The target was a putative trehalose operon repressor from Clostridioides difficile, possibly just one domain of the full protein. Its site spanned a patch of strands, the neighboring loops and parts of the helices alongside.

Target sequence: MLENSCSNDFFLNMHNFKGVESIVEDKKVNTATSVLHFSKILIDNKLSKKTGFKVGSEVYYLHRLRYIDNIPKILDINYFLCSIVRDLDVSIAQGSIYKYIEECLGTKIVSSRKIFKIEKATELELKTLPLNDYNCVGVIKNSVYTDDGKLFEYTESKHTPETFVFMDVTQRY

The starting design was a 78-residue minibinder: MSEKFSSEVMKSILNEMAQILSAAKKEKDPKKRKEYLDSIARLINIAFDGDAEEAVKALEGKIDDEELKILKEVAGLQ

A model of the two together, with the target as the first chain:
């Protein structure tokens, strides 16, 4: 078995909705999540442009600090449509939200769209992530849809620059 | 602005701090141990606004004596 140079680092899984947890399970590393903020909000014009939710939508708005081997590595800013991700709470949000959606709510998750960017670190990211001397974060903007094409999640995942690694292997013949 | 943490959120953060202290206790690599200690300092700032004595009080009884000593070291307490 080849020793994977990324075995002590995580990398993003573009083709799997499990994300970091899927990679961690394969590598037998510990994960945890602290929910630093949890509320229900209404989408205004500004948030509608940012998230793609319609103005007036009720969403759960979360900040989730994610740990890999006991070190905070990722800060998620999540928006989940309340009408689809019903009865979300802090306890559920500390675990696998996708497992809750699929197994408890029976909702099929079909597709996502991810945008990768570098952004200037905000005060929240400076406070929560080990950025060292960096003034920026890697951001994955993830929009997630049900099988009937309805948007139910918009998430910005903030990564330290040192851990923001993307790999794509394309083979043609 | 000052954020109010619910008891459920605070419990989550305290649990993570206890886990990190346990990892730091076992860690022999100075670089990785420093990462754990820096993470504890960051969580004291997040959860307690830097009030080290409140952090110690909140974790007292949830961690062993060696972990408590590490926490006091990070917090600048004796």
């Amino acid at each position: 078995m080849l020793e994977n140079s990324c075995s002590n680092d995580f990398f993003l899984n573009m083709h799997n909705f499990k994300g970091v947890e899927s990679i961690v399970e394969d590598k037998k590393v510990n994960t945890a999540t602290s929910v630093l903020h949890f509320s229900k909000i209404l989408i205004d014009n500004k948030l509608s442009k940012k998230t793609g939710f319609k103005v007036g939508s009720e969403v759960y708005y979360l900040h989730r600090l994610r740990y890999i081997d006991n070190i905070p590595k990722i800060l998620d800013i999540n928006y989940f449509l309340c009408s689809i991700v019903r009865d979300l709470d802090v306890s559920i949000a500390q675990g696998s939200i996708y497992k809750y959606i699929e197994e408890c709510l029976g909702t099929k998750i079909v597709s996502s769209r991810k945008i990768f960017k570098i952004e200037k670190a905000t005060e929240l990211e400076l406070k929560t992530l080990p950025l060292n001397d960096y003034n920026c974060v890697g951001v994955i903007k993830n929009s997630v849809y049900t099988d009937d094409g309805k948007l139910f999640e918009y998430t910005e995942s903030k990564h330290t620059p040192e851990t923001f690694v993307f790999m794509d292997v394309t083979q043609r013949y | 602005m000052s954020e109010k943490f619910s008891s459920e959120v605070m419990k989550s953060i305290l649990n993570e701090m206890a886990q990190i202290l346990s990892a730091a206790k076992k860690e022999k690599d100075p670089k990785k141990r420093k990462e754990y200690l820096d993470s504890i300092a960051r969580l004291i700032n997040i959860a307690f606004d830097g009030d080290a004595e409140e952090a110690v009080k909140a974790l007292e009884g949830k961690i062993d004596d060696e972990e408590l000593k590490i926490l006091k070291e990070v917090a600048g307490l004796q």

On the target, the site included the strand from A32 to F38, strand residues Y67, I71 and P72, loop residues N30, N70 and P130, and helix residues V90, Q94, K127 and T128. All structures here were predicted, and every binding outcome was computed from them rather than measured. Each variant was compared with the parent sequence, meaning the best design up to that point. The first parent was the starting design, which could not be placed reliably on the target.

## Variant 1: position 5

With F to H at position 5, the binder was predicted to bind more tightly. The complex now had a credible arrangement, in which H5, in the binder's opening loop, grazed the target's L36. Histidine is smaller and more polar than phenylalanine, but so light a contact did not explain the gain. This variant became the parent sequence.

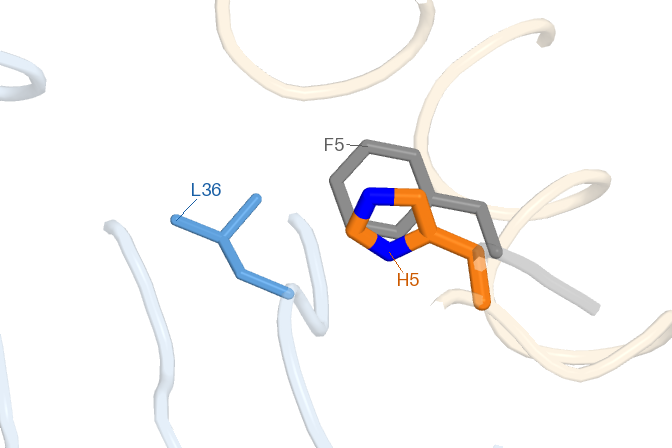
F to H at position 5 near the target's L36, with the old side chain in gray, the new one in orange and target residues in blue. In every panel, a dashed line is a polar contact in that particular model; only those that persist from model to model count as bonds in the text.

## Variant 2: positions 3, 20 and 23

In the variant with E to D at position 3, I to Q at 20 and A to E at 23, predicted recognition of the target was far poorer, and no dependable complex emerged. The binder's E3 had made no lasting contact, but in helix 1, I20 had rested against the target's Y67 and A23 against N70. Putting polar groups at these two nonpolar contacts may have been costly, though the replacements were not separated.

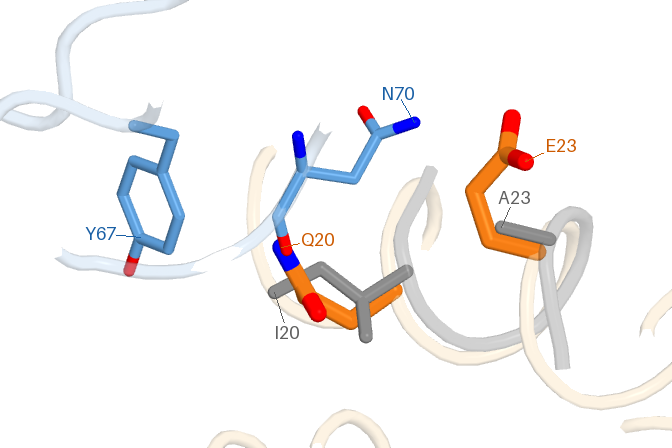
I to Q at position 20 and A to E at 23, with the target's Y67 and N70.

## Variant 3: positions 5, 16 and 19

Once H to F at position 5, E to K at 16 and Q to K at 19 were introduced, the design became a weaker binder in the model. Its placement turned uncertain. In the parent, helix 1 had set E16 against the target's Y67 and Q19 lightly against N70. The lysines made that face more positive, but the return to F5 undid the earlier gain and could have explained the loss by itself.

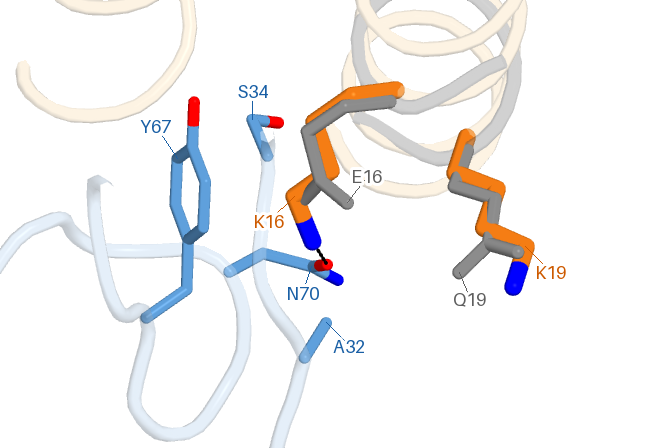
E to K at position 16 and Q to K at 19, with the target's A32, S34, Y67 and N70.

## Variant 4: positions 12, 36 and 46

With S to W at position 12, Y to L at 36 and I to W at 46 installed, the computed binder proved far inferior and had no settled position. The binder's S12 had hydrogen-bonded to the backbone of the target's V35 and touched Q94. In helix 2, Y36 had met the target's N70 and I71, while I46 lay against L36, K127 and T128. Two bulky tryptophans could have crowded these contacts, and leucine offered less reach than tyrosine.

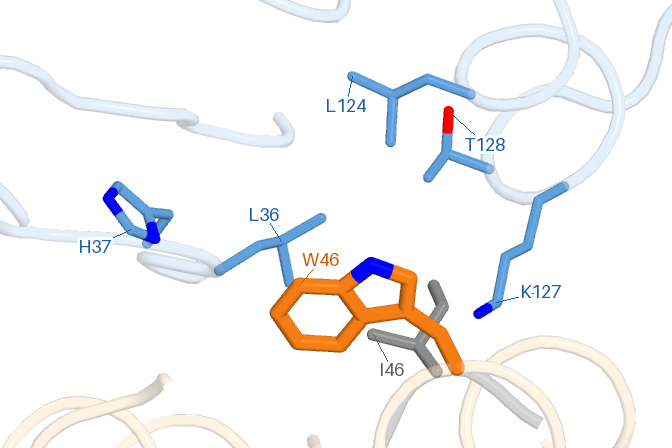
I to W at position 46, overlaid on the parent's pose, with the target's L36, H37, L124, K127 and T128.

## Variant 5: positions 8 and 43

E to L at position 8, together with L to F at 43, gave much looser predicted binding and no trustworthy pose. The binder's E8, in helix 1, had leaned on the target's V90, and L43, in helix 2, had just reached Y67. Leucine beside a valine and phenylalanine beside a tyrosine are chemically reasonable pairings, yet adding both did not help. Shape may have mattered more than hydrophobicity.

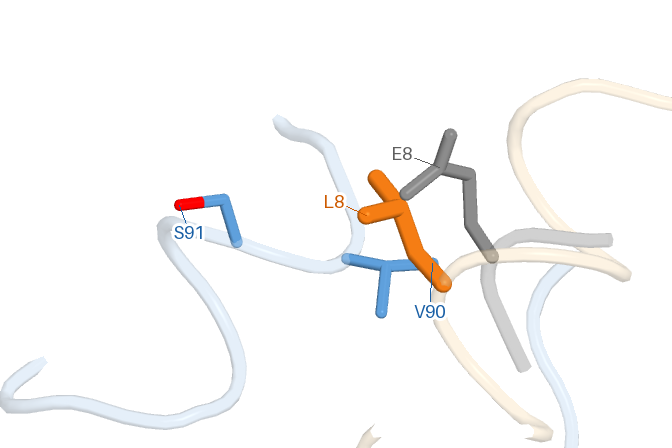
E to L at position 8, with the target's V90 and S91.

## Variant 6: positions 12 and 36

Modelled recognition was far poorer in the variant carrying S to E at position 12 and Y to L at 36, whose placement was unresolved. Glutamate is longer than serine and charged, so it probably fitted badly where S12 had approached the backbone of the target's V35. However, both variants at position 12 also removed the binder's Y36 from beside the target's N70 and I71, so either position could have been responsible.

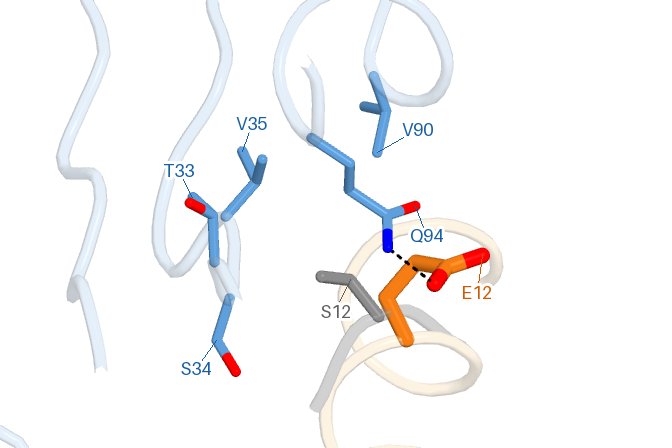
S to E at position 12, with the target's T33, S34, V35, V90 and Q94.

## Variant 7: position 16

Once E to W at position 16 was introduced, the design was expected to be a weaker binder. E16 had lain against the target's Y67, whereas the tryptophan variant could not be docked with confidence. Aromatic rings often pair well, but the large, rigid indole may have been too much for the space between helix 1 and the target's strands.

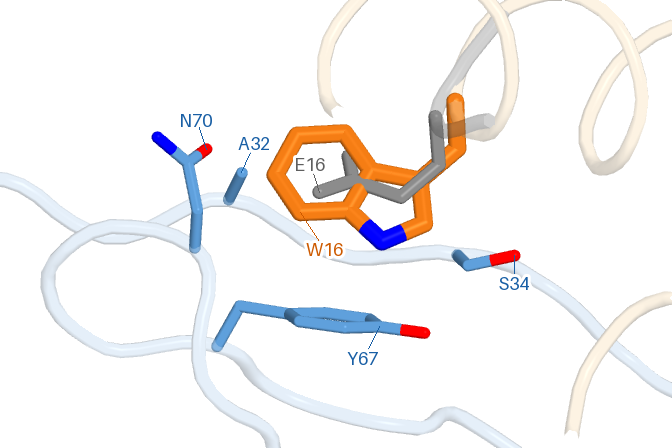
E to W at position 16, with the target's A32, S34, Y67 and N70.

## Variant 8: position 3

With E to D at position 3 installed alone, the binder came out about equivalent in the prediction. Neither side chain made a persistent target contact from this loop, and the charge was preserved. This suggested that the loss in variant 2 had come from position 20, position 23 or both.

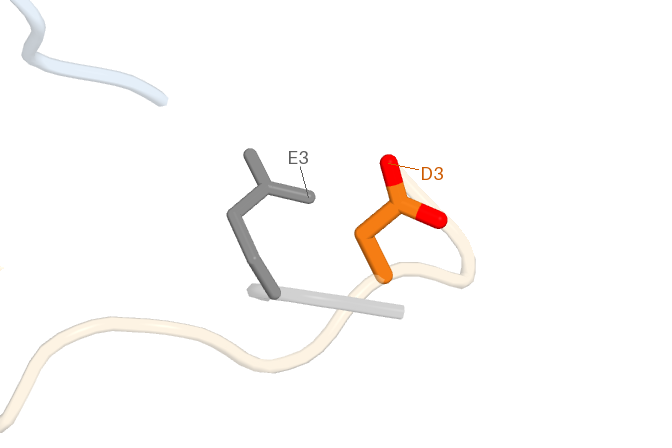
E to D at position 3, with the parent overlaid on the new pose and no target residue near enough to draw.

## Variant 9: position 20

With I to F at position 20, the binder was predicted to hold the target more loosely. The contact between I20 and the target's Y67 gave way to an uncertain complex. Phenylalanine kept the position hydrophobic, so the likelier problem was a broad, flat ring where a compact, branched side chain had fitted.

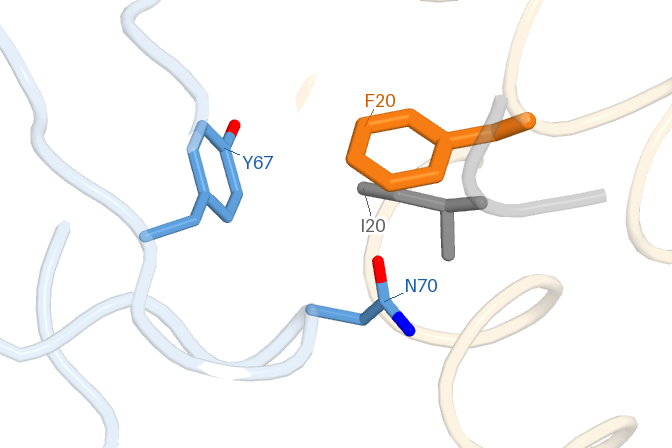
I to F at position 20, with the target's Y67 and N70.

## Variant 10: positions 8, 35 and 42

In the variant with E to H at position 8, E to D at 35 and R to L at 42, computed recognition was poorer and the pose was doubtful. E8 had touched the target's V90, while in helix 2, E35 had touched I71 and R42 had stretched across T128 and P130. Long charged side chains can make contact through their carbon stems, and the shorter ones at 35 and 42 may have lacked the reach.

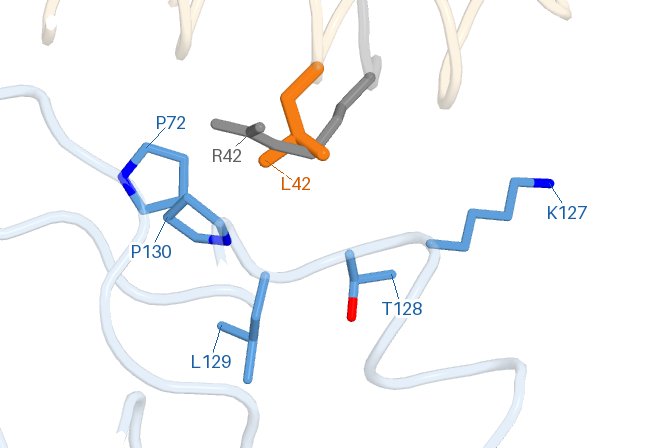
R to L at position 42, with the target's P72, K127, T128, L129 and P130.

## Variant 11: positions 16, 39 and 42

Once E to Q at position 16, S to E at 39 and R to Y at 42 were introduced, the modelled binder became weaker, with no reliable placement. Glutamine kept the size of E16, which had met the target's Y67. In helix 2, glutamate added bulk and charge where S39 had skimmed the target's N70, I71 and P72, and tyrosine put a stiff ring where flexible R42 had met T128 and P130. Any of these could have contributed.

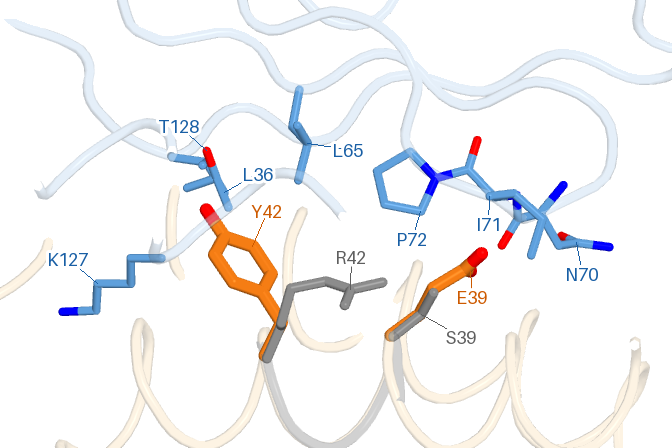
R to Y at position 42 and S to E at 39, overlaid on the parent's pose, with target residues including N70, I71, P72 and T128.

## Variant 12: positions 13, 20 and 43

With I to V at position 13, I to F at 20 and L to N at 43 installed, the binder was far inferior in the prediction and lost its defined pose. Valine shortened the helix 1 side chain that had met the target's L36, and asparagine brought a polar group near Y67. F20 had already been unfavorable alone, so the larger drop hinted at an extra cost from one or both of the others.

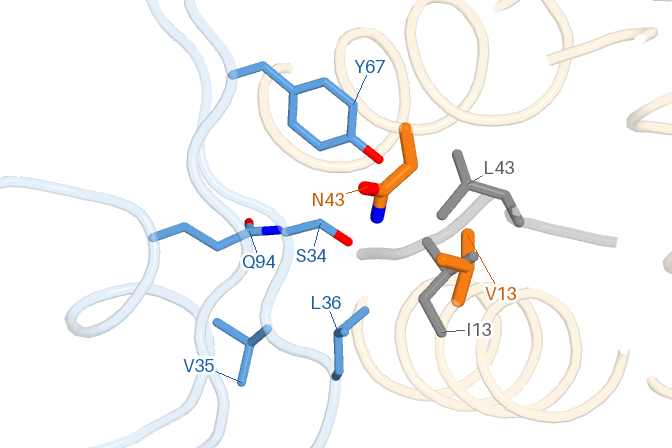
I to V at position 13 and L to N at 43, with the target's S34, V35, L36, Y67 and Q94.

## Variant 13: positions 16 and 19

E to I at position 16, combined with Q to K at 19, gave much tighter predicted binding. I16 kept the contact with the target's Y67 and added S34. Where Q19 had only brushed N70, K19 hydrogen-bonded to the target's N30 and lay against A32. The binder's H5 also picked up the target's F38.

Isoleucine plausibly covered the strand surface without the polarity of glutamate or the bulk of tryptophan, while lysine had the length to reach the loop. K19 had also appeared in the weaker variant 3, alongside F5 and K16, and neither replacement was tested alone, so the credit belonged to the pair. Both entered the parent sequence.

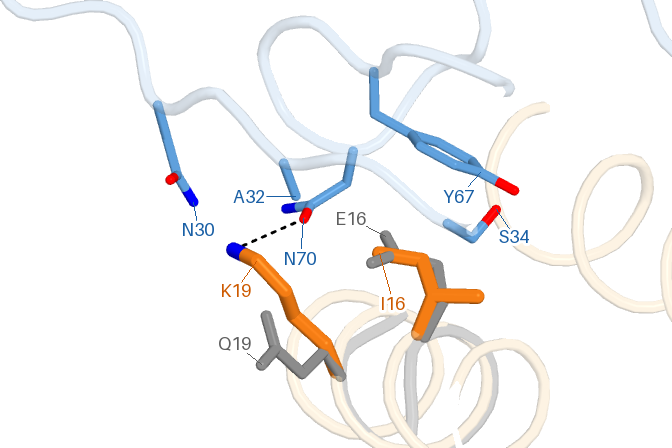
E to I at position 16 and Q to K at 19, with the target's N30, A32, S34, Y67 and N70.

## Variant 14: position 52

In the variant with A to G at position 52, predicted recognition was about equal to the parent's. This helix 3 position had no regular target contact with either residue. Glycine can destabilize a helix, but no such cost was apparent, and the parent was retained.

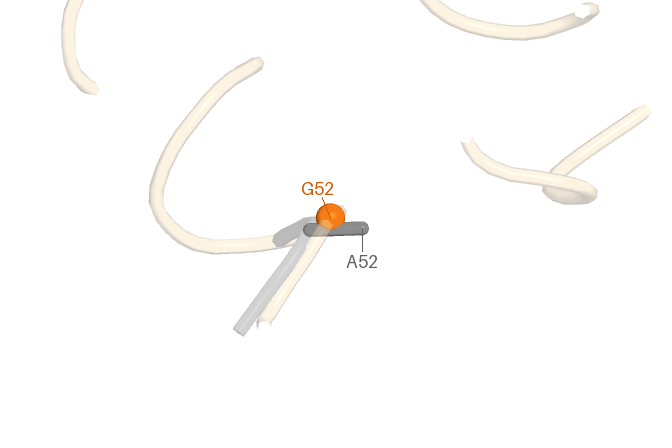
A to G at position 52, with no target residue near enough to draw.

## Variant 15: position 40

Once I to V at position 40 was introduced, the computed binder was neither clearly tighter nor weaker. Neither residue engaged the target from this spot in helix 2. Elsewhere, the binder's S39 gained a hydrogen bond to the backbone of the target's N70, while the H5 contact with F38 and the K19 bond to N30 disappeared. These shifts may have offset each other, and the parent stayed.

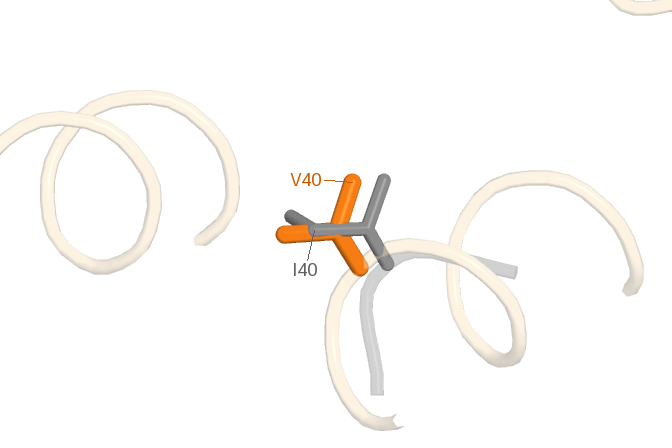
I to V at position 40, with no target residue near enough to draw.

## Variant 16: position 43

With L to M at position 43 installed, the binder proved inferior in the model. M43 made fuller contact with the target's Y67 than leucine had, and the binder's I16 gained T33, so the contacts did not explain the decline. Leucine's branched shape may simply have suited this spot, as the variants carrying phenylalanine or asparagine here had also lost ground.

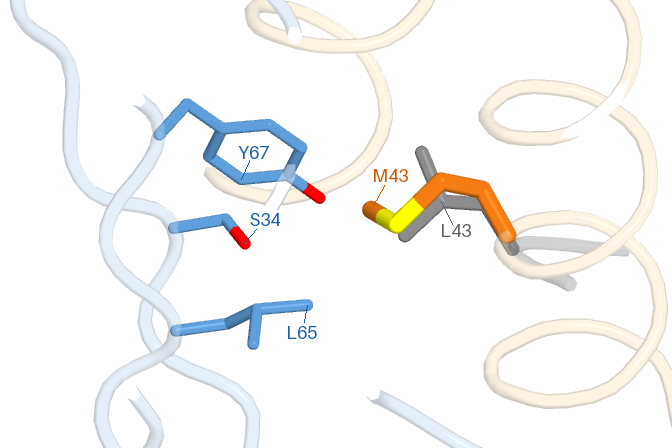
L to M at position 43, with the target's S34, L65 and Y67.

## Variant 17: positions 44, 63 and 69

With I to F at position 44, I to V at 63 and K to E at 69, the binder was predicted to bind more tightly. These positions, in helix 2, a loop and helix 4 respectively, had no sustained target contact before or after.

The interface nevertheless shifted. The binder's I16 gained the target's T33, I20 gained N70, and S39 hydrogen-bonded to the N70 backbone, while Y36 lost I71 and I46 lost T128. Altered packing within the binder may have adjusted how its helices sat, but no single replacement could be credited. All three were kept.

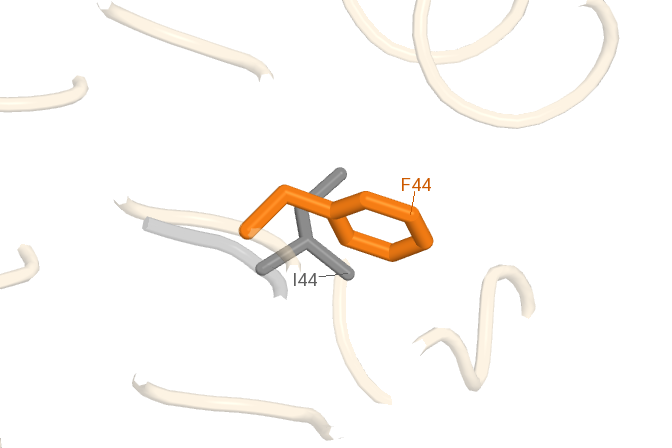
I to F at position 44, with no target residue near enough to draw.

## What the predictions favored

Variant 17 was the best design overall, with a confidently modelled interface and far better predicted binding than the start. It carried H5, I16, K19, F44, V63 and E69.

Final sequence: MSEKHSSEVMKSILNIMAKILSAAKKEKDPKKRKEYLDSIARLFNIAFDGDAEEAVKALEGKVDDEELEILKEVAGLQ

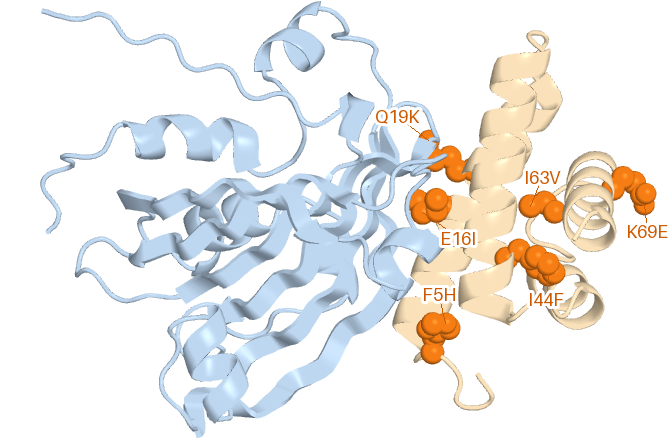
The final complex, with the target in pale blue, the binder in pale orange and side chains that differ from the start as orange spheres.

The predictions favored a binder whose first two helices presented medium-sized aliphatic side chains to the target's strands. The binder's I16, I20 and L43 surrounded the target's Y67, while V9, I13 and I46 gathered around its L36. Polar residues complemented this center: the binder's small S12 and S39 hydrogen-bonded to the backbone of the target's V35 and N70, and its long K19 to N30 and N70.

At the edges, the binder kept long side chains, with E8 against the target's V90, E35 against I71, Y36 against N70, and R42 against T128 and P130. Support for these, and for the serines, came from variants with several replacements and was less certain. Histidine was preferred over phenylalanine at position 5, though it made no steady contact in the final model.

The clearest replacements to avoid, according to the predictions, were tryptophan at 16, phenylalanine at 20 and methionine at 43. Around the target's Y67, compact, branched side chains fared better than larger or more flexible ones.